The binder covers a surface made of a short strand near the target's N-terminus, the loop after it, and the helical stretches that follow. The target is the cytotoxic translational repressor of a toxin-antitoxin stability system from Streptomyces jumonjinensis, possibly just one domain of it, and the binder is a 126-residue nanobody.

Target sequence: MTWRVIIPTDFQQRIWDLPPGPRSALHDFVAERLRIDPHAATSPYGQDPGGPVQVRTAAVGPLITAWIVSAKSGDITLVELVHAG

Starting nanobody: QVQLVESGGGLVQAGGSLRLSCAASGRTSDIENMGWFRQAQGKEREFVATISWSDGKTYYTNSVKGRFTISRDDATNTVYLQMNSLKPEDTAIYYCAATRVNWISGGILEDFVDYWGQGTQVTVSS

Structure prediction before any mutation:
């Protein structure tokens, strides 16, 4: 299954403004892990037992990220990005 | 793996034109975006132009808008950079670049580039 990662416009500028280290870590995470196997790359948010559309989270270096993973559409959409630094 | 091979560089007088080519081979189905960066002697490498493989959208750095045009040929996995009205400040090594994720609104950040070409020299004499 080929996954498509969607970065909404309001997050794109925030990602561009990240320091180079965290920005590169986010790119590597998306390119090498998330788009390949999103369920292995992320953890369920809260008590979500699964289903065709899930909210999932991942720590990427100093970044805390959340994604909507839709097995129905094959899309992975960024919905939260927090830089703890 | 993806290999990118640039060609078409050379020496040209100011006001002249060149067309650069970049042919992609290998696992080209991984490519979501292709484009060009350049590096003048003593400077950091900078974004020039990009084209999205999925929808054909293009982006250019401000200094080349209206003078450079990026295009693609899907049948040969090749992108072209038509450079018109060349100026001495366009002198640089031009690098082809490709990304596996289409992050793009407004260009490609260098740290998002997954594959680089070897570079081709463009020299614009005054």
């Amino acid at each position: 299954m080929t996954w498509r990662v969607i970065i909404p416009t309001d997050f794109q500028q925030r990602i561009w403004d990240l320091p180079p280290g965290p920005r590169s870590a986010l790119h590597d995470f998306v390119a090498e892990r998330l788009r390949i196997d999103p369920h292995a790359a992320t953890s369920p948010y809260g008590q979500d037992p699964g289903g065709p559309v899930q909210v999932r989270t991942a720590a990427v270096g100093p970044l805390i990220t959340a994604w909507i993973v839709s097995a129905k559409s094959g899309d992975i959409t960024l919905v939260e990005l927090v830089h703890a630094g | 793996q993806v290999q990118l091979v640039e060609s078409g560089g050379g020496l040209v007088q100011a006001g002249g034109s060149l067309r650069l080519s970049c042919a992609a081979s290998g696992r080209t189905s991984d490519i979501e975006n292709m484009g060009w960066f350049r590096q003048a002697q003593g400077k950091e490498r900078e974004f020039v132009a990009t084209i999205s493989w999925s929808d054909g959208k293009t982006y250019y750095t401000n200094s080349v808008k209206g003078r450079f045009t990026i295009s693609r040929d899907d049948a040969t996995n090749t992108v072209y950079l038509q450079m018109n009205s060349l100026k001495p400040e366009d002198t640089a090594i031009y690098y082809c670049a490709a990304t596996r994720v289409n992050w793009i609104s407004g260009g490609i950040l260098e740290d998002f580039v997954d594959y680089w070409g070897q570079g081709t020299q463009v020299t614009v004499s005054s």

Every structure and binding outcome here comes from computed models of the complex, and none is measured. Numbering runs sequentially along each chain, without an antibody scheme. All substitutions are in the binder, and each variant is built on and compared with the reference, the best design so far.

Do p.Trp103Phe and p.Ile104Glu together make a better, worse or equivalent binder?

Prediction: A far better binder, and the new reference. The starting design has no reliable placement on the target, whereas the variant lays CDR3 along the target's strand and loop. Binder Phe103 rests against target Ile7 and Gln12. Binder Glu104 touches target Ile6 and Pro8, pairs backbone to backbone with Ile7, and makes backbone hydrogen bonds to Thr9 and Gln12. The smaller ring may let the backbones meet, but the two substitutions cannot be judged separately.

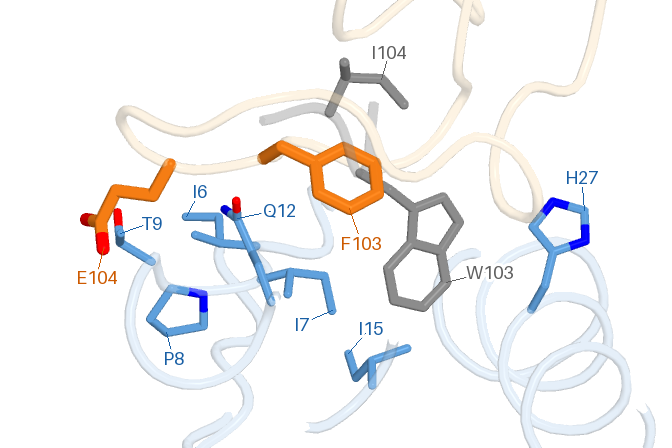
Substitutions p.Trp103Phe and p.Ile104Glu, with old side chains gray and new ones orange, beside target residues in blue, including Ile6, Ile7, Pro8 and Gln12. Here and below, any dashes link polar atoms that lie close in one sampled model; the text goes by what most predictions agree on, which may be fewer bonds.

How does p.Leu109Pro change affinity for the target?

Prediction: It probably raises it, and the proline is kept. At this CDR3 position, leucine lies against target Ile15 and Trp16, while proline retains only Trp16. Backbone hydrogen bonds appear from binder Gly106 to target Gln12 and from binder Asp111 to target His27. Binder Glu104 gives up its bonds to target Thr9 and Gln12, as does binder Ser54 with target Arg4. Proline restricts the backbone, so the benefit may lie in the shape of the loop.

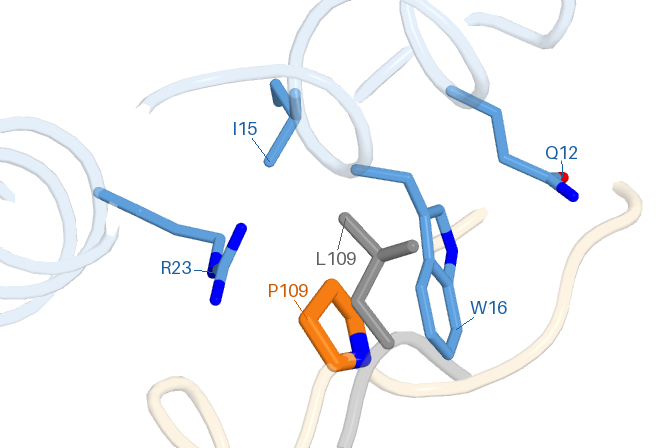
Substitution p.Leu109Pro beside target Gln12, Ile15, Trp16 and Arg23.

Is binding weaker after p.Pro109Val than in the reference?

Prediction: Yes, it is expected to be weaker, so proline stays. Valine reaches target Ile15 as well as Trp16, and binder Val101 gains contact with target Val5. However, the backbone bonds of binder Gly106 and Asp111 vanish as those of Glu104 return, and binder Ser105 loses its bond to target Thr9. The resemblance to leucine suggests that loop shape matters more here than extra hydrophobic contact.

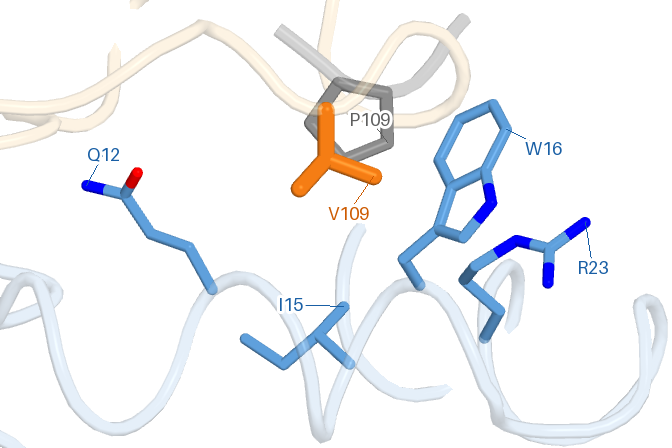
Substitution p.Pro109Val with target Gln12, Ile15, Trp16 and Arg23.

What binding outcome is expected from p.Glu32Gln, p.Val101Thr and p.Asp111Glu together?

Prediction: Likely improved, and all three are carried forward. In CDR1, Gln32 lies against target Arg4 as glutamate does. Binder Thr101 adds target Val5 to valine's contact with Ile7. Binder Glu111 preserves the salt bridge to target Arg23 and the backbone bond to His27, and the longer side chain also reaches Ser24. Broader packing may explain the gain, though no single substitution can be credited.

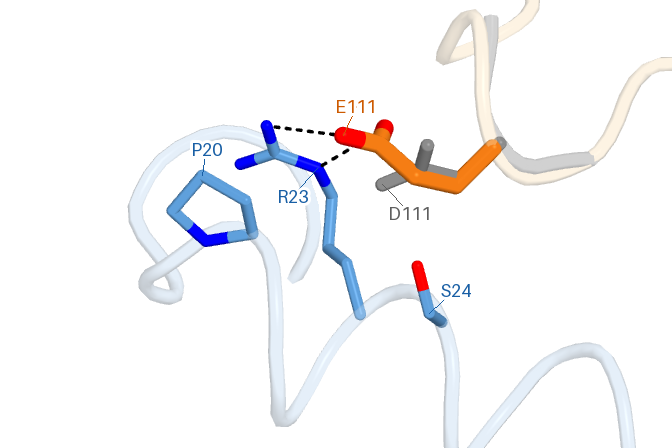
Substitution p.Asp111Glu near target Pro20, Arg23 and Ser24.

With p.Asn102Thr and p.Pro109Lys, is the binder better, worse or equivalent?

Prediction: Far worse, and neither is kept. In the reference, binder Asn102 touches target Arg4 and Ile6 and pairs with the backbone of Val5 and Ile7, while binder Pro109 meets target Trp16 and Arg23. The variant cannot be placed reliably. Branched threonine might disturb the pairing, or lysine might loosen the loop and repel target Arg23.

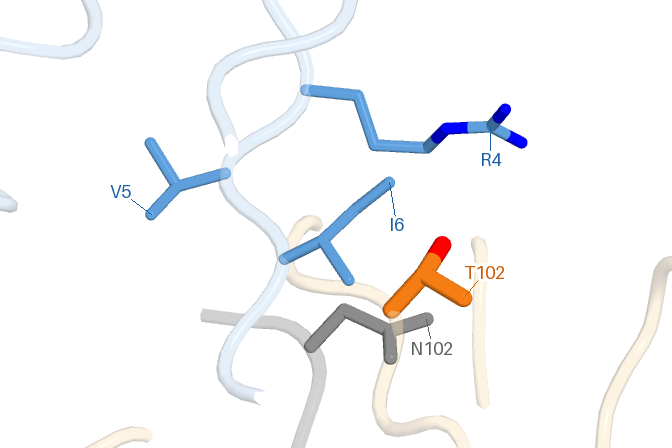
Substitution p.Asn102Thr beside target Arg4, Val5 and Ile6.

What does p.Phe103Tyr do to affinity?

Prediction: It probably lowers it sharply, so phenylalanine remains. Tyrosine keeps the contact with target Ile7 but loses Gln12, and the salt bridge from binder Asp30 to target Arg35 disappears. The only addition is a hydroxyl, which suggests that this site has little tolerance for extra length or polarity.

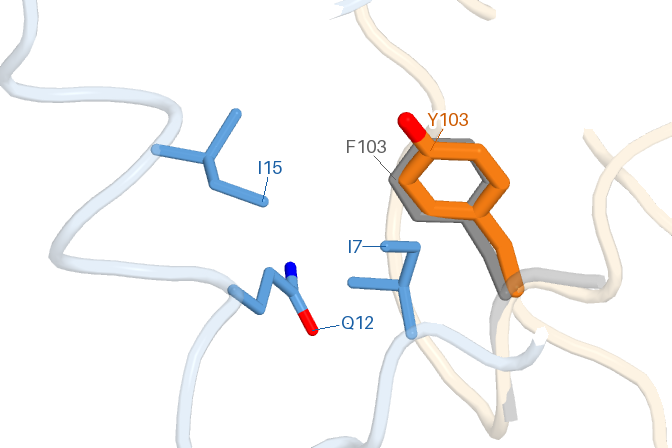
Substitution p.Phe103Tyr with target Ile7, Gln12 and Ile15.

Do p.Gly107Asn and p.Phe112Tyr leave the binder weaker than the reference?

Prediction: Yes, far weaker in the model, and both are dropped. Binder Gly107 only grazes target Gln12 and Trp16, whereas binder Phe112 sits against Leu26 and His27 on a target helix. With both replaced, no dependable binding arrangement emerges. Either the loss of glycine's flexibility or the added hydroxyl could be responsible.

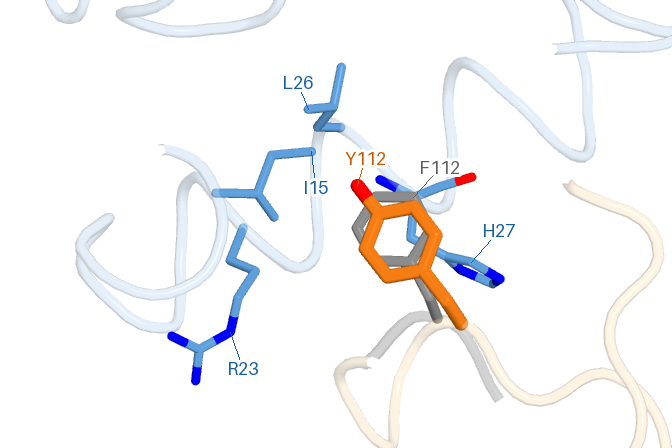
Substitution p.Phe112Tyr near target Ile15, Arg23, Leu26 and His27.

How is p.Arg100Lys expected to compare with the reference?

Prediction: Likely comparable, and the reference stands. Either side chain puts a positive CDR3 charge close to target Arg35. Lysine also packs against that arginine, and hydrogen bonds form from binder Thr101 to target Arg35 and from the backbone of binder Gly107 to target Gln12. Binder Asp30 loses its salt bridge, however, so gains and losses may cancel.

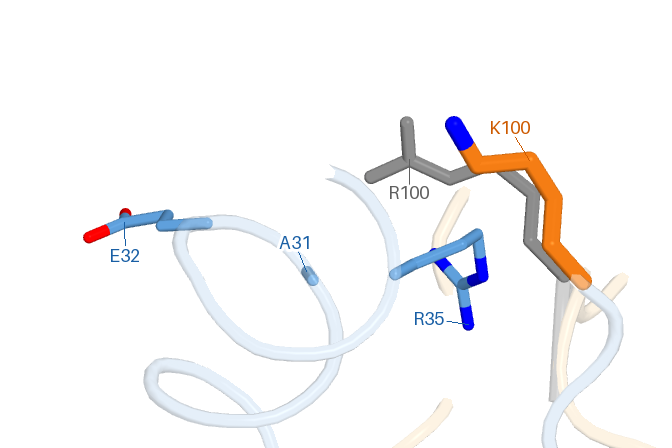
Substitution p.Arg100Lys beside target Ala31, Glu32 and Arg35.

Does p.Phe112Tyr alone give a better, worse or equivalent binder?

Prediction: A far worse binder, so it is not adopted. Phenylalanine's packing against target Leu26 and His27 gives way to a complex with no trustworthy arrangement. The hydroxyl is therefore enough to cause the loss without any change at binder position 107, perhaps because a polar group is costly to bury against this helix.

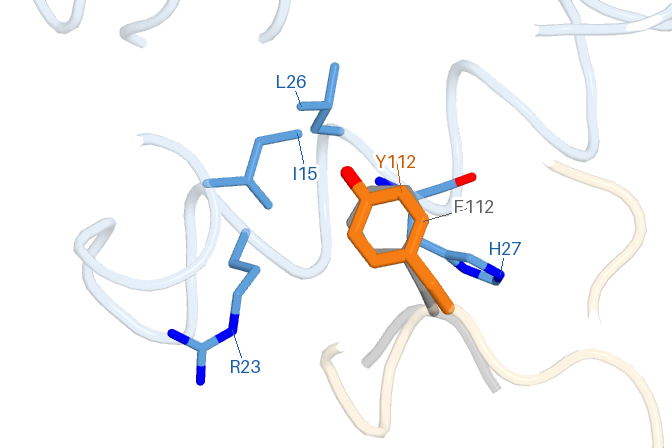
Substitution p.Phe112Tyr with target Ile15, Arg23, Leu26 and His27.

How do p.Tyr59Gln and p.Gly106Asp change affinity?

Prediction: They probably lower it greatly, and the reference is unchanged. Tyr59 in CDR2 and Gly106 in CDR3 each brush target Gln12. Afterward, binder Gln59 has no consistent contact, while binder Asp106 presses against that same glutamine. Aspartate may crowd or strain the loop, but these small contact changes do not settle the cause.

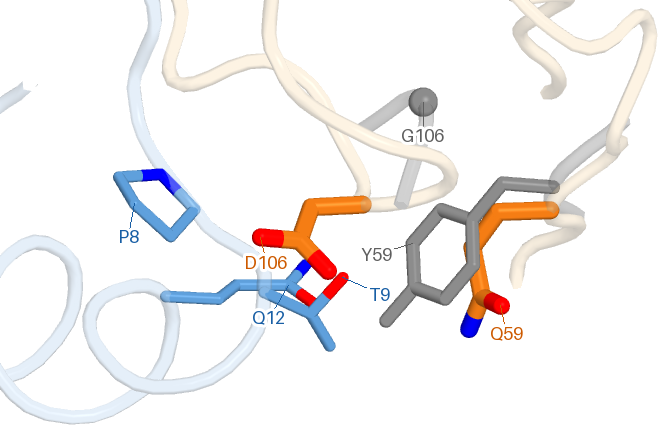
Substitutions p.Gly106Asp and p.Tyr59Gln with target Pro8, Thr9 and Gln12.

Is the binder worse after p.Asn102Leu and p.Phe112Tyr?

Prediction: Yes, it is expected to bind far worse, and neither is retained. Binder Leu102 preserves asparagine's packing and backbone pairing. Binder Tyr112 keeps target Leu26 and His27, adds Ile15, and bonds to the His27 backbone. Binder Gln32 gains a bond to target Arg4, and binder Arg100 and Thr101 gain contacts with target Arg35. Meanwhile, binder Asp30, Glu111 and Asp114 lose their respective links to target Arg35, Ser24 and His27. Tyrosine is the likelier cause, given its effect alone, and its new contacts evidently do not rescue the variant.

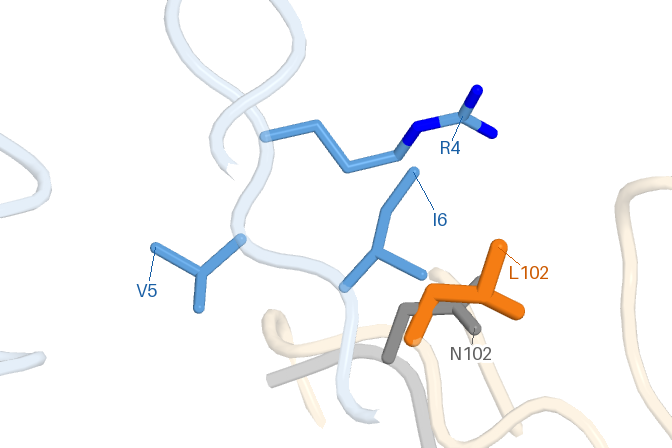
Substitution p.Asn102Leu beside target Arg4, Val5 and Ile6.

What is the expected outcome of p.Asp30Glu with p.Phe112Ile?

Prediction: Binding is likely much impaired, so the reference stays. Asp30 in CDR1 forms a salt bridge with target Arg35, and binder Phe112 covers target Leu26 and His27, but the variant finds no convincing position. Glutamate conserves the charge, so replacing a flat ring with branched isoleucine seems the greater disturbance, though it is not isolated here.

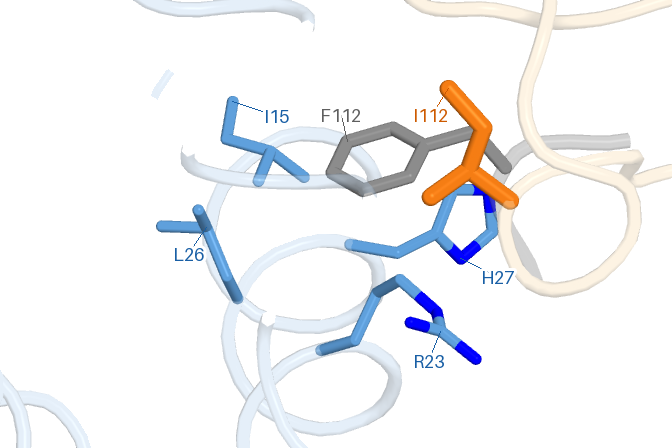
Substitution p.Phe112Ile near target Ile15, Arg23, Leu26 and His27.

Is the p.Asn33Leu variant a better, worse or equivalent binder?

Prediction: A better binder, which becomes the reference. Neither asparagine nor leucine at this CDR1 position touches the target consistently, so the contacts do not explain the result. An effect on packing within the nanobody is one possibility.

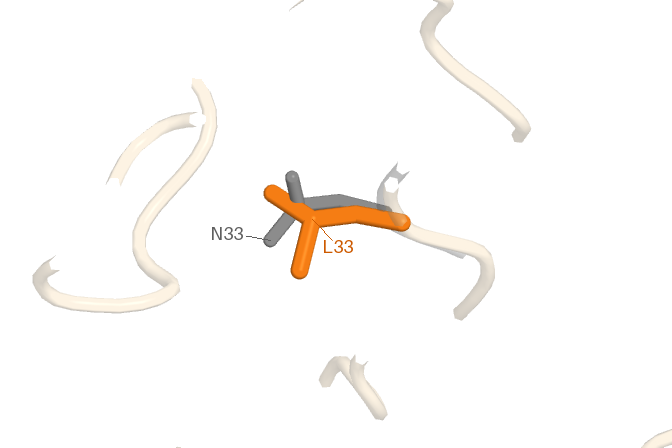
Substitution p.Asn33Leu, with no target residue close enough to be drawn.

How does affinity respond to p.Arg100Leu and p.Gly107Val?

Prediction: It probably rises, and both are carried forward. Binder Leu100 lies against target Arg35, replacing a like charge with a neutral, nonpolar side chain. Binder Val107 makes a backbone hydrogen bond to target Gln12, which glycine only skims. Binder Ser105 gains a backbone bond to target Thr9, while binder Asp30 loses its salt bridge. Relief of repulsion and a better seated loop are both plausible contributors.

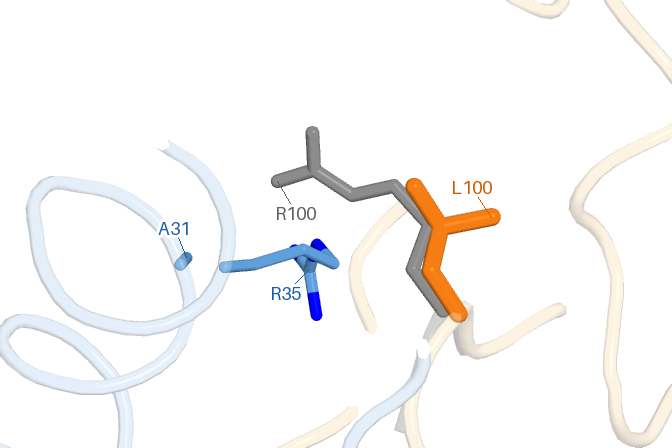
Substitution p.Arg100Leu with target Ala31 and Arg35.

Does p.Asn102Leu alone weaken binding relative to the reference?

Prediction: No, modelled binding is about the same, and asparagine stays. Both residues touch target Arg4 and Ile6 and pair with the backbone of Val5 and Ile7. The position seems to work mainly through its backbone, which also points to tyrosine as the problem when this leucine accompanies p.Phe112Tyr.

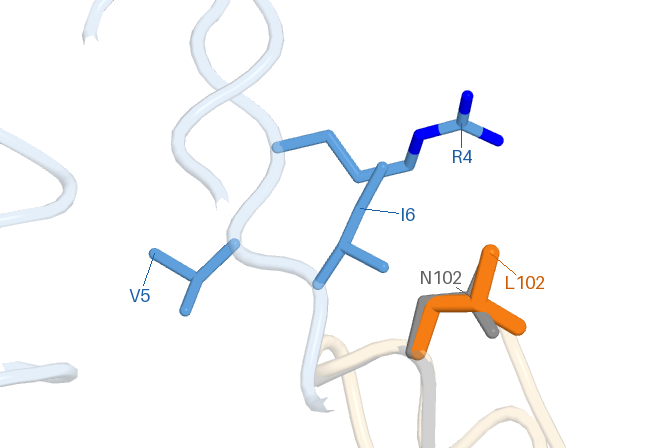
Substitution p.Asn102Leu alongside target Arg4, Val5 and Ile6.

How should binding with p.Phe112Ser and p.Asp114Ser compare with the reference?

Prediction: Likely much impaired, and both are discarded. Binder Ser112 still touches target His27 but no longer reaches Leu26, and binder Ser114 lacks aspartate's hydrogen bond to target His27. Binder Thr101 also loses target Ile7. The smaller side chains probably loosen the hold of CDR3 on the helix, though their separate shares are unknown.

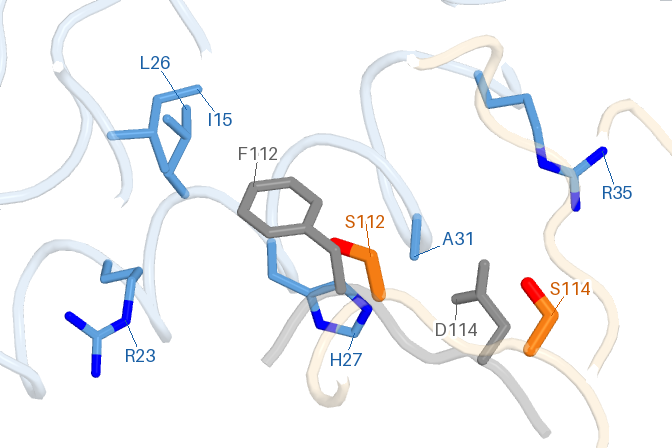
Substitutions p.Phe112Ser and p.Asp114Ser with target residues including Leu26, His27 and Arg35.

Do p.Leu100Pro, p.Glu104Thr and p.Glu111Gly yield a better, worse or equivalent binder?

Prediction: A worse binder, so none is kept. Binder Pro100 still meets target Arg35. Binder Thr104 keeps target Pro8 and the backbone pairing with Ile7, trading Ile6 for hydrogen bonds to Thr9. Binder Gly111 gives up the salt bridge to target Arg23, the packing against Arg23 and Ser24, and the bond to His27, although binder Phe112 gains target Ile15. The losses at binder position 111 offer the simplest explanation, without excluding the others.

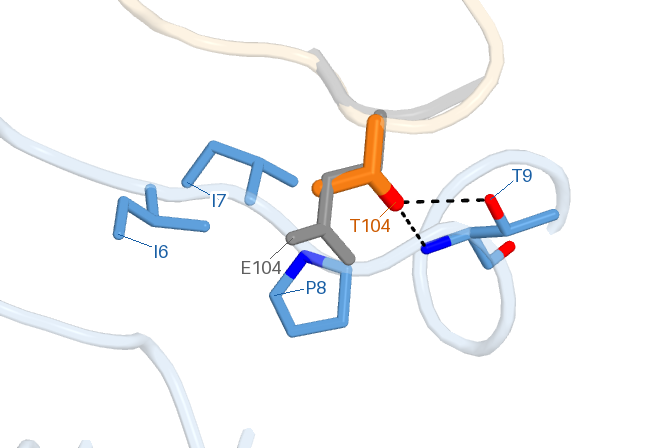
Substitution p.Glu104Thr beside target Ile6, Ile7, Pro8 and Thr9.

How does p.Asp114Glu affect affinity?

Prediction: It probably leaves it unchanged, and aspartate remains. Where aspartate hydrogen-bonds to target His27, the longer glutamate rests against it and reaches target Arg35 for a salt bridge. Binder Glu111 loses its backbone bond to target His27, so the exchange appears roughly even.

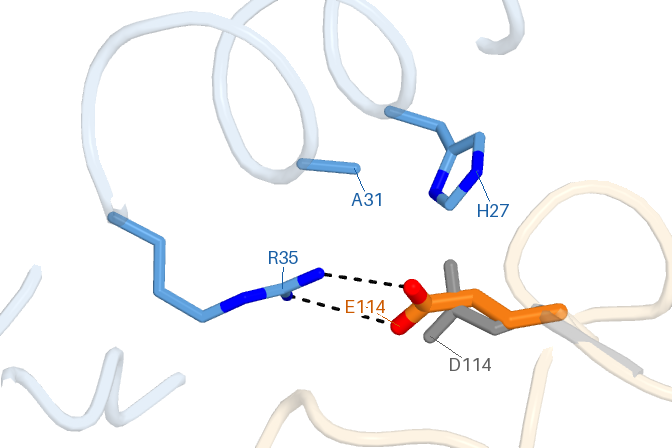
Substitution p.Asp114Glu near target His27, Ala31 and Arg35.

Is binding poorer than the reference's after p.Leu100Gly, p.Pro109Leu and p.Phe112Ile?

Prediction: Yes, it is computed to be far poorer, and the reference holds. Beforehand, binder Leu100 meets target Arg35, binder Pro109 lightly touches target Gln12, Ile15, Trp16 and Arg23, and binder Phe112 lies on target Leu26 and His27. The variant has no reliable placement. A more flexible loop and the missing ring could both contribute.

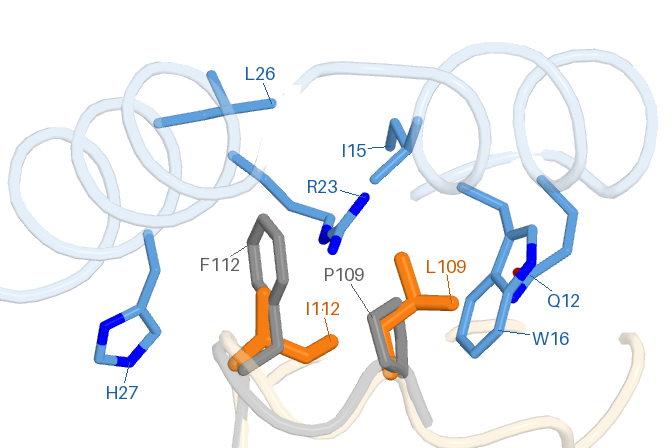
Substitutions p.Phe112Ile and p.Pro109Leu, laid onto the earlier design's pose, with target residues including Trp16, Arg23, Leu26 and His27.

Which design is best overall?

It is the reference formed when p.Arg100Leu and p.Gly107Val join p.Glu32Gln, p.Asn33Leu, p.Val101Thr, p.Trp103Phe, p.Ile104Glu, p.Leu109Pro and p.Asp111Glu. It is predicted to bind far better than the start, with a confidently modelled interface.

Final nanobody: QVQLVESGGGLVQAGGSLRLSCAASGRTSDIQLMGWFRQAQGKEREFVATISWSDGKTYYTNSVKGRFTISRDDATNTVYLQMNSLKPEDTAIYYCAATLTNFESGVIPEEFVDYWGQGTQVTVSS

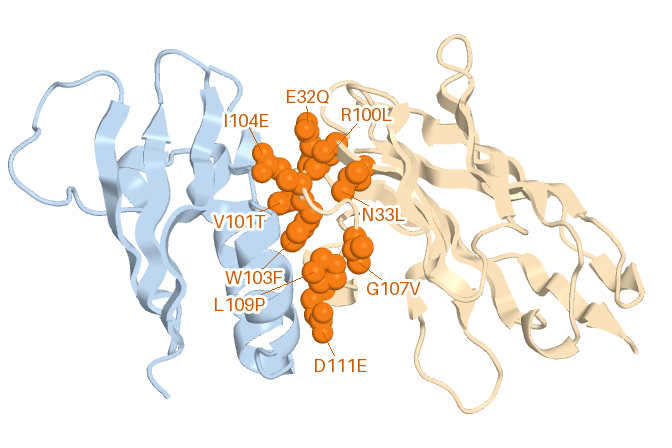
The whole final complex, with the target pale blue, the binder pale orange, and side chains that differ from the start as orange spheres.

What does this target want from a binder?

The predictions favor a CDR3 that spans both strand and helices. Binder positions 102 and 104 pair with the backbone of target Val5 and Ile7, with Thr101 packing alongside, and either asparagine or leucine serves at 102. Binder Ser105 and Val107 extend the hydrogen bonding to target Thr9 and Gln12.

Phenylalanine is favored at binder position 103, against target Ile7, and at 112, against target Leu26 and His27. Between them, binder position 109 does better with proline than with leucine or valine. Near the target's basic residues, the favored design places binder Glu111 at target Arg23, neutral binder Leu100 at target Arg35, and binder Gln32 at target Arg4, although each comes from a combined change. Either acidic residue suits binder position 114, and leucine helps at 33 without a steady contact.

The models argue against tyrosine at either phenylalanine position, and every variant that replaces binder Phe112 fares far worse. Binder Thr102, Asp106, Lys109 and Gly111 deserve caution, though they appear only in combinations. Extra contacts alone are a poor guide, since several variants gain them while predicted binding stays level or falls.